A loop tryptophan, with several nanobody side chains gathered against it, marks this site on the target, a bacterial terminase large subunit gp17-like C-terminal domain-containing protein. All structures and outcomes here come from computation, and none has been measured in an experiment.

Target sequence: MTWVDIRTAYPNQWLIVEALEAYTDAQSQRILSRIAVIESCGDGGAAMKRYRELHNEYPSRELYFVHTSRQNLDIQERHWLGVRRGAAKVS

Starting nanobody (VHH): QLQLVESGGGLVQAGGSMRLSCAASRNIKDFGMGWHRQAPGKQRELVAKIEYDHTELADSVKGRFTISRDNTKNTVYLQMNSLKVEDTAVYYCAALDHVFNESYWGQGTQVTVSS

Folding the sequences together gives this model.
């Protein structure tokens, strides 16, 4: 699914998603072209907790916790609070 | 659209304590909140962050600093104990909106630790 498709199917929710196809552009933004919905979560705290559990168990999966109110997925490899949250490293 | 106002900075003797406050202009439930510092001639570094129930502290301040928040007051606190001269820096409050992936910075407050 694309991000537009996911927002239509899962409005106003916290999700765990997985990047199935993605690349990093020249501006260090991660562009997700094909995305799977893994889980729907009840709130942002639950989503972060679930993401951390999945990331610890499956560190090679490119997972994110995201809210579907976000019109664009603006995923940075790094942000000002440290390494990018919810991202598997690209390598 | 988030305004962050730091307060509580100033001069303190080594071994002393100080509490910084960061007041946010709206609800911060889905924000990652943090404190950064920049000493003269050094790069800015993350000191502490709080995101939902998860907290993280820089190794250099573990056991001395505590981060907390009061969502009813939209305020984040940095409690600094056992202060050292090396803790002298400008301290910046910072926020990340997890819903919209937008970031915000305060203007900073000076902390000076004298021997």
């Amino acid at each position: 699914m694309t991000w537009v498709d996911i927002r239509t199917a899962y409005p106003n929710q916290w999700l765990i998603v997985e990047a199935l196809e993605a690349y990093t552009d020249a501006q260090s933004q991660r562009i997700l072209s094909r995305i799977a919905v893994i889980e729907s979560c009840g709130d942002g705290g639950a989503a972060m907790k679930r993401y951390r559990e999945l990331h610890n168990e499956y560190p090679s999966r490119e997972l994110y916790f995201v809210h579907t109110s976000r019109q664009n997925l603006d995923i940075q490899e790094r942000h000002w609070l440290g390494v990018r949250r919810g991202a598997a490293k690209v390598s | 659209q988030l305004q962050l106002v730091e307060s509580g900075g100033g001069l303190v003797q080594a071994g002393g304590s100080m509490r910084l406050s960061c007041a946010a202009s709206r609800n911060i439930k889905d924000f990652g909140m943090g404190w950064h510092r920049q000493a003269p001639g050094k790069q800015r570094e993350l000191v502490a962050k709080i995101e939902y129930d998860h907290t993280e502290l820089a190794d250099s301040v573990k056991g001395r600093f505590t981060i907390s928040r009061d969502n009813t007051k939209n305020t984040v606190y940095l409690q600094m104990n056992s202060l050292k001269v090396e803790d002298t820096a400008v301290y910046y409050c910072a926020a990340l909106d997890h819903v919209f992936n937008e970031s915000y910075w305060g203007q900073g407050t000076q902390v000076t630790v004298s021997s």

Numbering runs sequentially along each chain and follows no antibody scheme. Every substitution is in the binder, and each trial is compared with the parent sequence, the best design up to that point.

Asn101Tyr, in CDR3, ranks far higher than the start and becomes the parent sequence. The tyrosine still lies against target Arg70 but gives up the asparagine's hydrogen bond to the target Asp74 backbone. The nanobody shifts: its His98 trades a backbone hydrogen bond to Arg70 for contact with target Trp14, and its Val99 now bonds to Arg70, backbone to backbone. The benefit may come from this reseating as much as from the larger side chain.

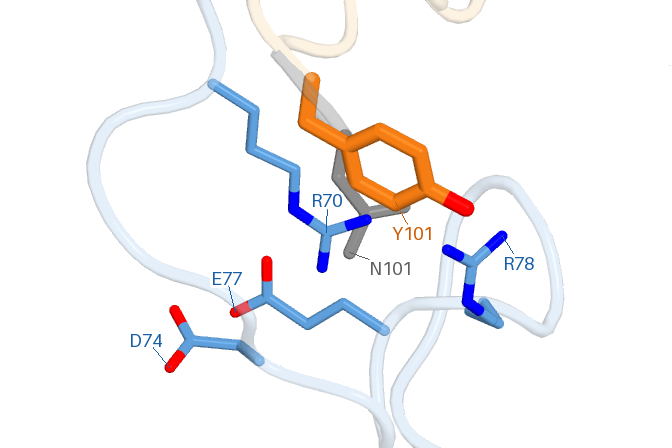
Asn101Tyr beside target Arg70 and Asp74, with the old side chain in gray, the new one in orange and target residues in blue. Only one of the repeated predictions is pictured each time, with dashes for its possible hydrogen bonds; the description keeps to bonds found in a majority of the models.

Asp30Val + Tyr52Leu is a large predicted loss. In the parent sequence, CDR1 Asp30 touches target Trp14, while CDR2 Tyr52 covers Gly44, Gly45 and Met48 on a target helix. The variant cannot be placed reliably. Glycines leave a flat surface that may suit a ring better than a branched leucine, but either substitution could be responsible.

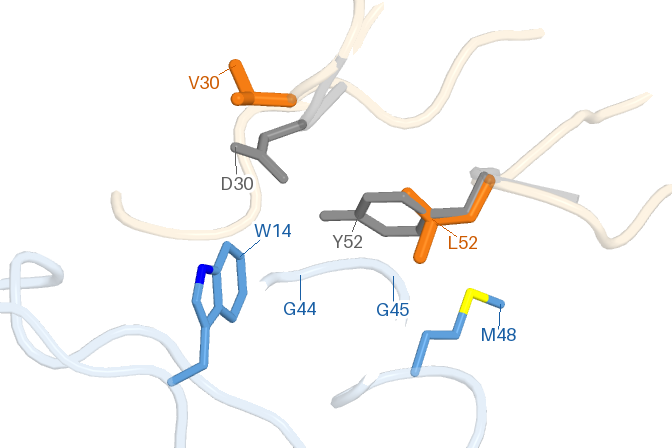
Asp30Val + Tyr52Leu overlaid on the parent pose, with target Trp14, Gly44, Gly45 and Met48.

Leu96Asn + Val99Lys ranks far worse. These CDR3 positions supply nonpolar contacts, Leu96 to target Trp80 and Val99 to target Trp14 and His67. With an amide and a charge in their place, no dependable binding mode emerges, plausibly because polar groups are costly to bury against those rings.

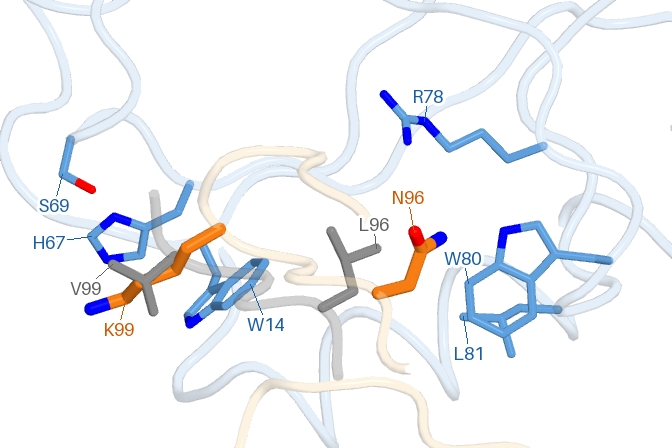
Leu96Asn + Val99Lys near target Trp14, His67, Trp80 and Leu81.

Met33Leu + Tyr101Gln underperforms in silico. CDR1 position 33 loses its faint touch on target Trp80. Gln101 stays against target Arg70 and hydrogen-bonds to target His79, which binder Leu96 also reaches. However, the contacts that binder His98 and Val99 acquired with Tyr101 disappear, which may outweigh the additions.

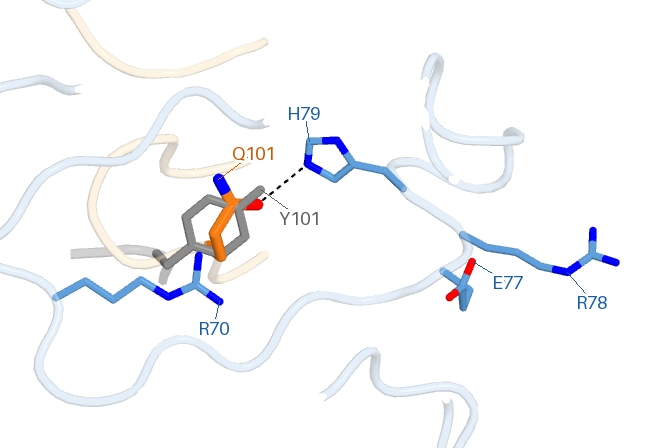
Tyr101Gln beside target Arg70 and His79.

Tyr52Met, tried alone, ranks far lower. Without the tyrosine over target Gly44, Gly45 and Met48, the nanobody's placement becomes uncertain. Hydrophobic character seems insufficient here, as a flexible chain probably cannot cover the helix the way a rigid ring does.

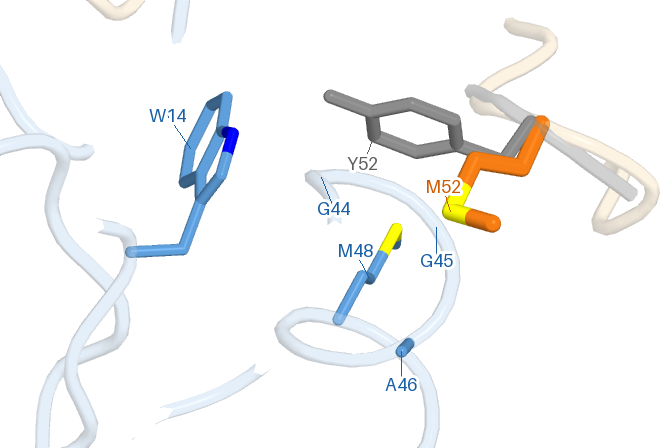
Tyr52Met overlaid on the parent pose, with target Gly44, Gly45 and Met48.

His54Phe + Glu56Asp, both in CDR2, gives a predicted gain and is carried forward. Phe54 loses the histidine's hydrogen bond to target Arg52 but keeps the packing on that residue and Met48, and extends it to target Lys49. The long carbon stems of these helix residues suit a nonpolar ring. Asp56 forms a salt bridge with target Arg85, where the glutamate had no lasting partner. Either change, or both, could account for the gain.

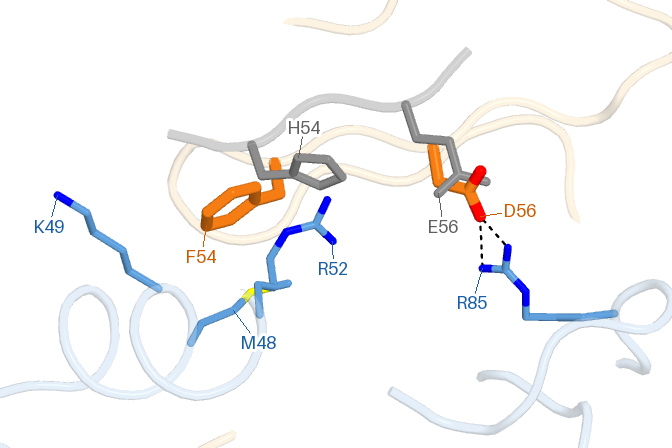
His54Phe + Glu56Asp with target Met48, Lys49, Arg52 and Arg85.

Asp30Met + Tyr52Leu ranks far worse. It replaces the side chains that meet target Trp14 and the helix glycines, and the resulting model is too uncertain to show new contacts. Position 30 may contribute, but every variant so far without a ring at 52 has dropped sharply.

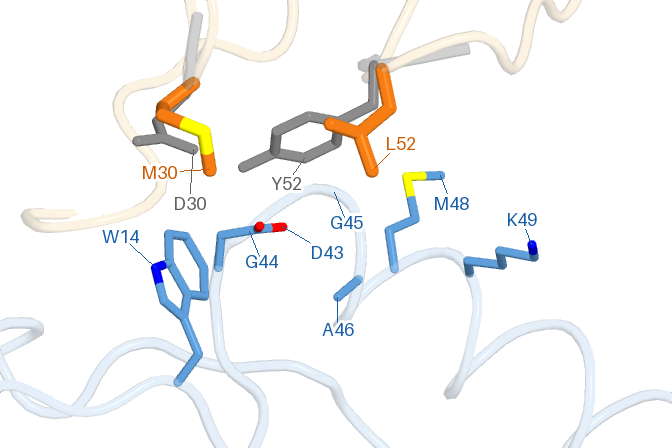
Asp30Met + Tyr52Leu overlaid on the parent pose, with target Trp14, Gly44, Gly45 and Met48.

Val99Ile ranks lower. Isoleucine keeps the valine's contacts with target Trp14 and His67 and its backbone bond to Arg70, yet the nanobody moves. Framework His36 and Leu46 come away from target Val83 and Trp80 respectively, binder Lys49 switches from Trp80 to target Leu81, and binder Ala94 meets Trp80. One extra carbon may be enough to push CDR3 out of a snug fit.

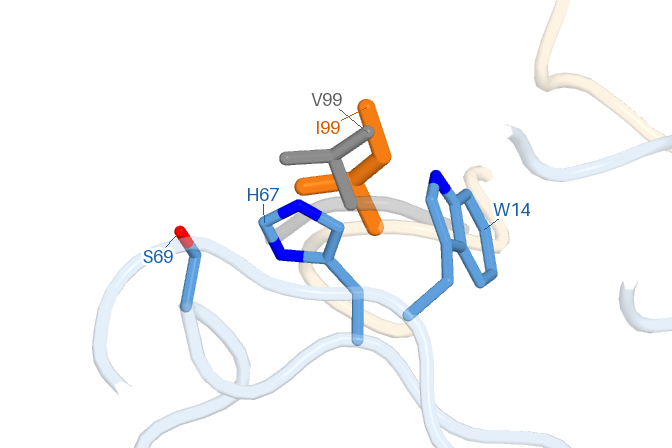
Val99Ile beside target Trp14, His67 and Ser69.

Tyr52Phe + Val99Leu brings a large predicted loss. One substitution removes the hydroxyl from the ring on the target helix, and the other puts a longer, differently branched side chain at the position facing target Trp14 and His67. No trustworthy placement results, and this trial alone cannot separate the two.

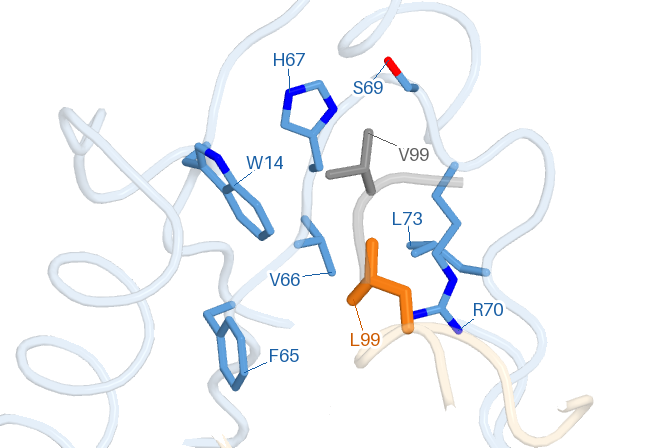
Val99Leu overlaid on the parent pose, with target Trp14, His67 and Arg70.

Phe54Tyr + Leu96Ile underperforms by a wide margin in silico. Tyr54 touches the same target residues as the phenylalanine: Met48, Lys49 and Arg52. Ile96 holds target Trp80 but loses Leu81, and binder His36 leaves target Val83. These modest changes do not readily explain so large a drop.

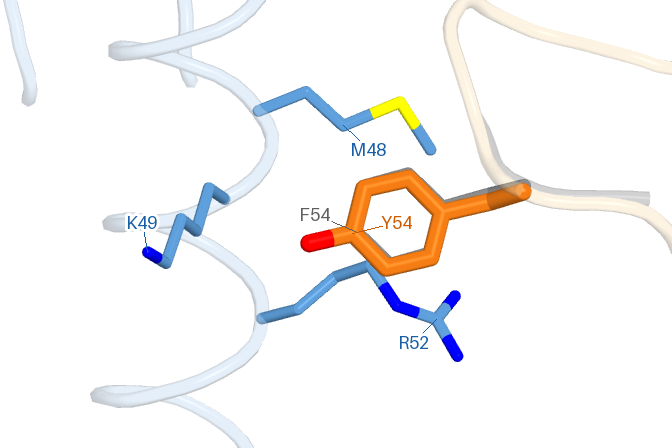
Phe54Tyr beside target Met48, Lys49 and Arg52.

Tyr52Phe on its own ranks about level, and the parent sequence keeps its tyrosine. Phenylalanine covers target Gly44, Gly45 and Met48 as before and also reaches target Phe65. The ring therefore appears to matter more than the hydroxyl. This also points to Val99Leu as the likely cause of the loss when the two were paired.

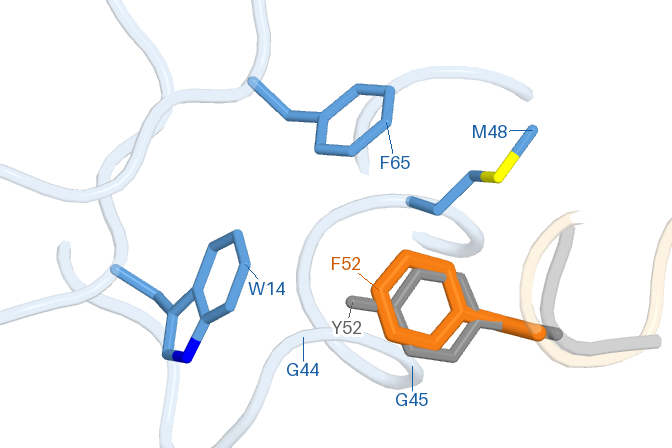
Tyr52Phe with target Gly44, Gly45, Met48 and Phe65.

His98Leu + Phe100Tyr outperforms the parent sequence in silico, and both CDR3 substitutions are kept. His98 rested on target Trp14 and Phe65, whereas Leu98 only grazes Trp14 and His67. Tyr100 lies on target Ser69 just as the phenylalanine did. Elsewhere, binder Ser103 gains target Leu81 and binder Asp30 leaves Trp14. The contacts offer no clear reason for the improvement.

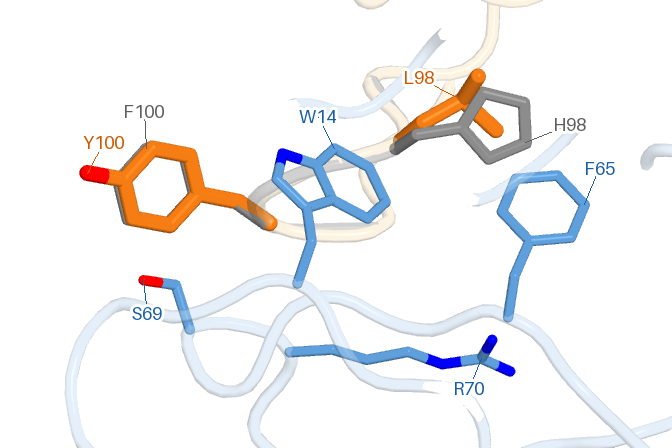
His98Leu + Phe100Tyr with target Trp14, Phe65, Ser69 and Arg70.

With Phe54Glu, the design ranks worse. Glutamate might be expected to pair with target Lys49 or Arg52, but it loses both contacts and retains only Met48. As the pose changes, binder Asp30 regains target Trp14, while the Asp56 salt bridge and framework contacts with target Val83 and Arg85 are lost. Despite its positive charges, this stretch of helix seems to favor nonpolar packing.

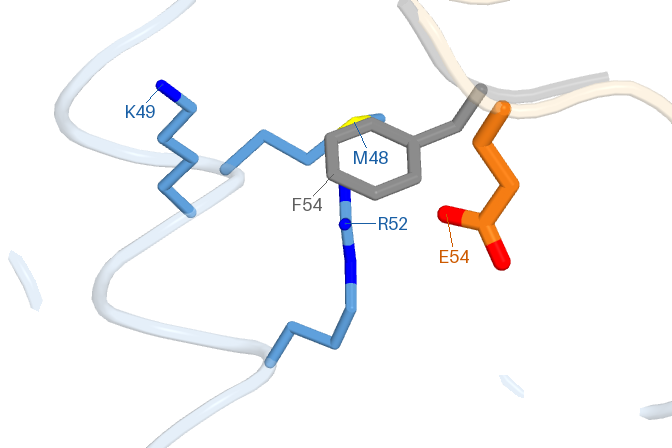
Phe54Glu beside target Met48, Lys49 and Arg52.

Gly32Glu + Val99Gly ranks far lower. In the parent sequence, CDR1 Gly32 just brushes target Trp80, and the variant has no reliable pose to compare. Glutamate could bring bulk and charge near that ring, while Gly99 removes the side chain that meets target Trp14 and His67 and may loosen CDR3. Either could do the damage.

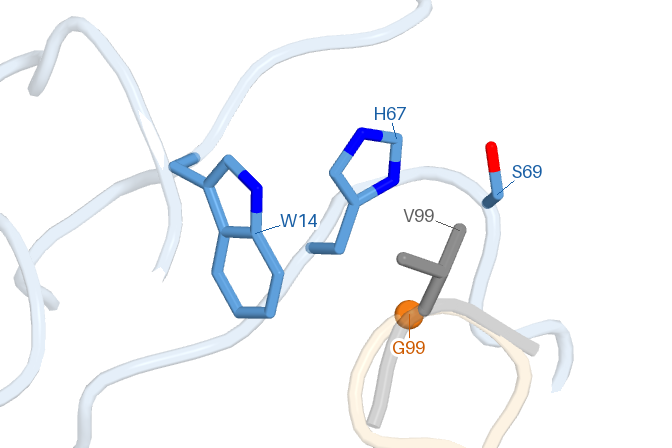
Val99Gly overlaid on the parent pose, with target Trp14, His67 and Ser69.

Ala94Ile + Tyr100Phe is a predicted loss. At the base of CDR3, isoleucine presses on target Trp80, which alanine only skimmed, and position 100 stays on target Ser69. The nanobody shifts and loses contacts with target Val83 and Arg85, including the salt bridge. Added bulk at 94 may displace it, although the missing hydroxyl at 100 could also matter.

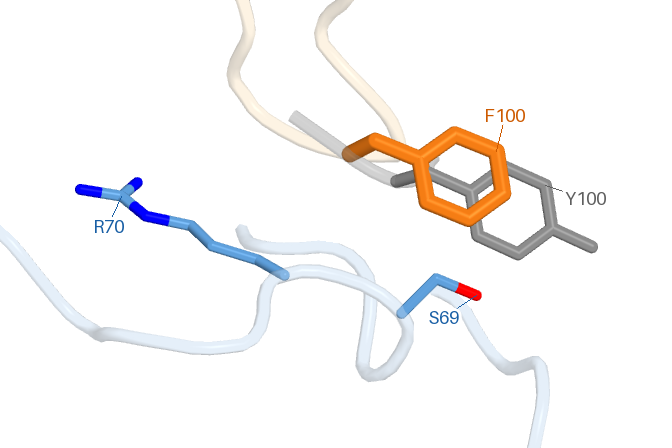
Tyr100Phe beside target Ser69 and Arg70.

Lys49Leu + Ala58Val, in CDR2, ranks lower. Binder Lys49 lies against target Trp80 and close to the like charge of target Arg85. Leucine removes that charge but makes no stable contact, and position 58 makes none before or after. The pose moves, separating framework residues from target Val83 and Arg85, and binder Phe54 from target Lys49. The lost packing may cost more than the relieved repulsion saves.

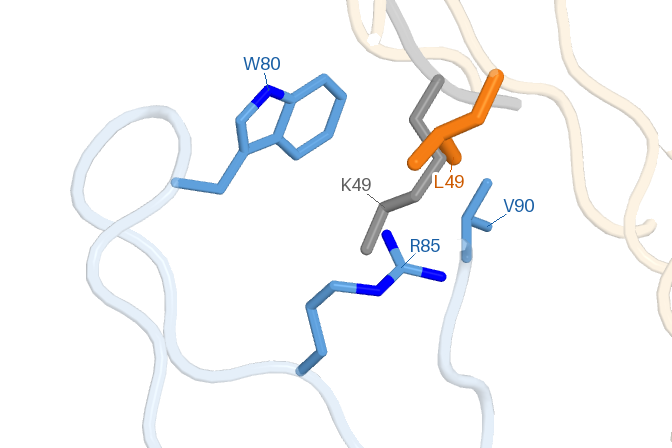
Binder Lys49Leu with target Trp80, Arg85 and Val90.

The best design overall carries His54Phe + Glu56Asp + His98Leu + Phe100Tyr + Asn101Tyr. It ranks far higher than the start, and its interface is predicted with confidence.

Final sequence: QLQLVESGGGLVQAGGSMRLSCAASRNIKDFGMGWHRQAPGKQRELVAKIEYDFTDLADSVKGRFTISRDNTKNTVYLQMNSLKVEDTAVYYCAALDLVYYESYWGQGTQVTVSS

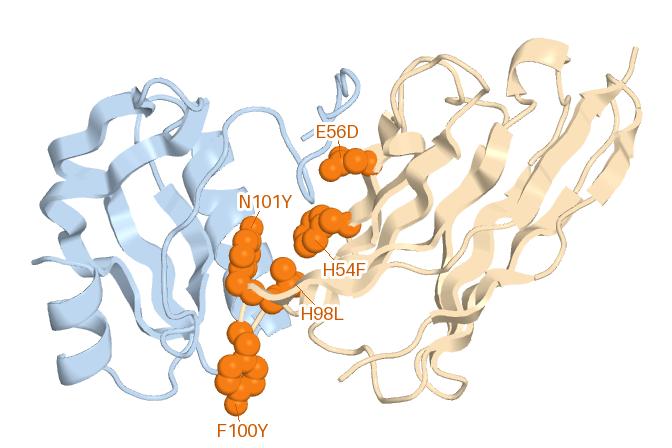
The whole final complex, with the target in pale blue, the binder in pale orange and the side chains that differ from the start as orange spheres.

On the target helix, the predictions favor aromatic rings from CDR2: tyrosine or phenylalanine at binder position 52 over the glycines, and phenylalanine at 54 across target Met48, Lys49 and Arg52. In CDR3 they favor Tyr101 against target Arg70 and a side chain of valine's size at 99, next to target Trp14 and His67. Binder Asp56, which pairs with target Arg85, belongs to the best design along with Leu98 and Tyr100, but none of these was tested alone.

Around target Trp80 and Leu81, the favored model keeps binder His36, Leu46, Lys49, Leu96, Ser103 and Trp105 in contact. The clearest things to avoid are a nonaromatic residue at 52, glutamate at 54 and a larger side chain at 99. Paired substitutions also suggest, less firmly, avoiding glycine at 99, keeping positions 32 and 94 small, and leaving binder Lys49 and Leu96 in place.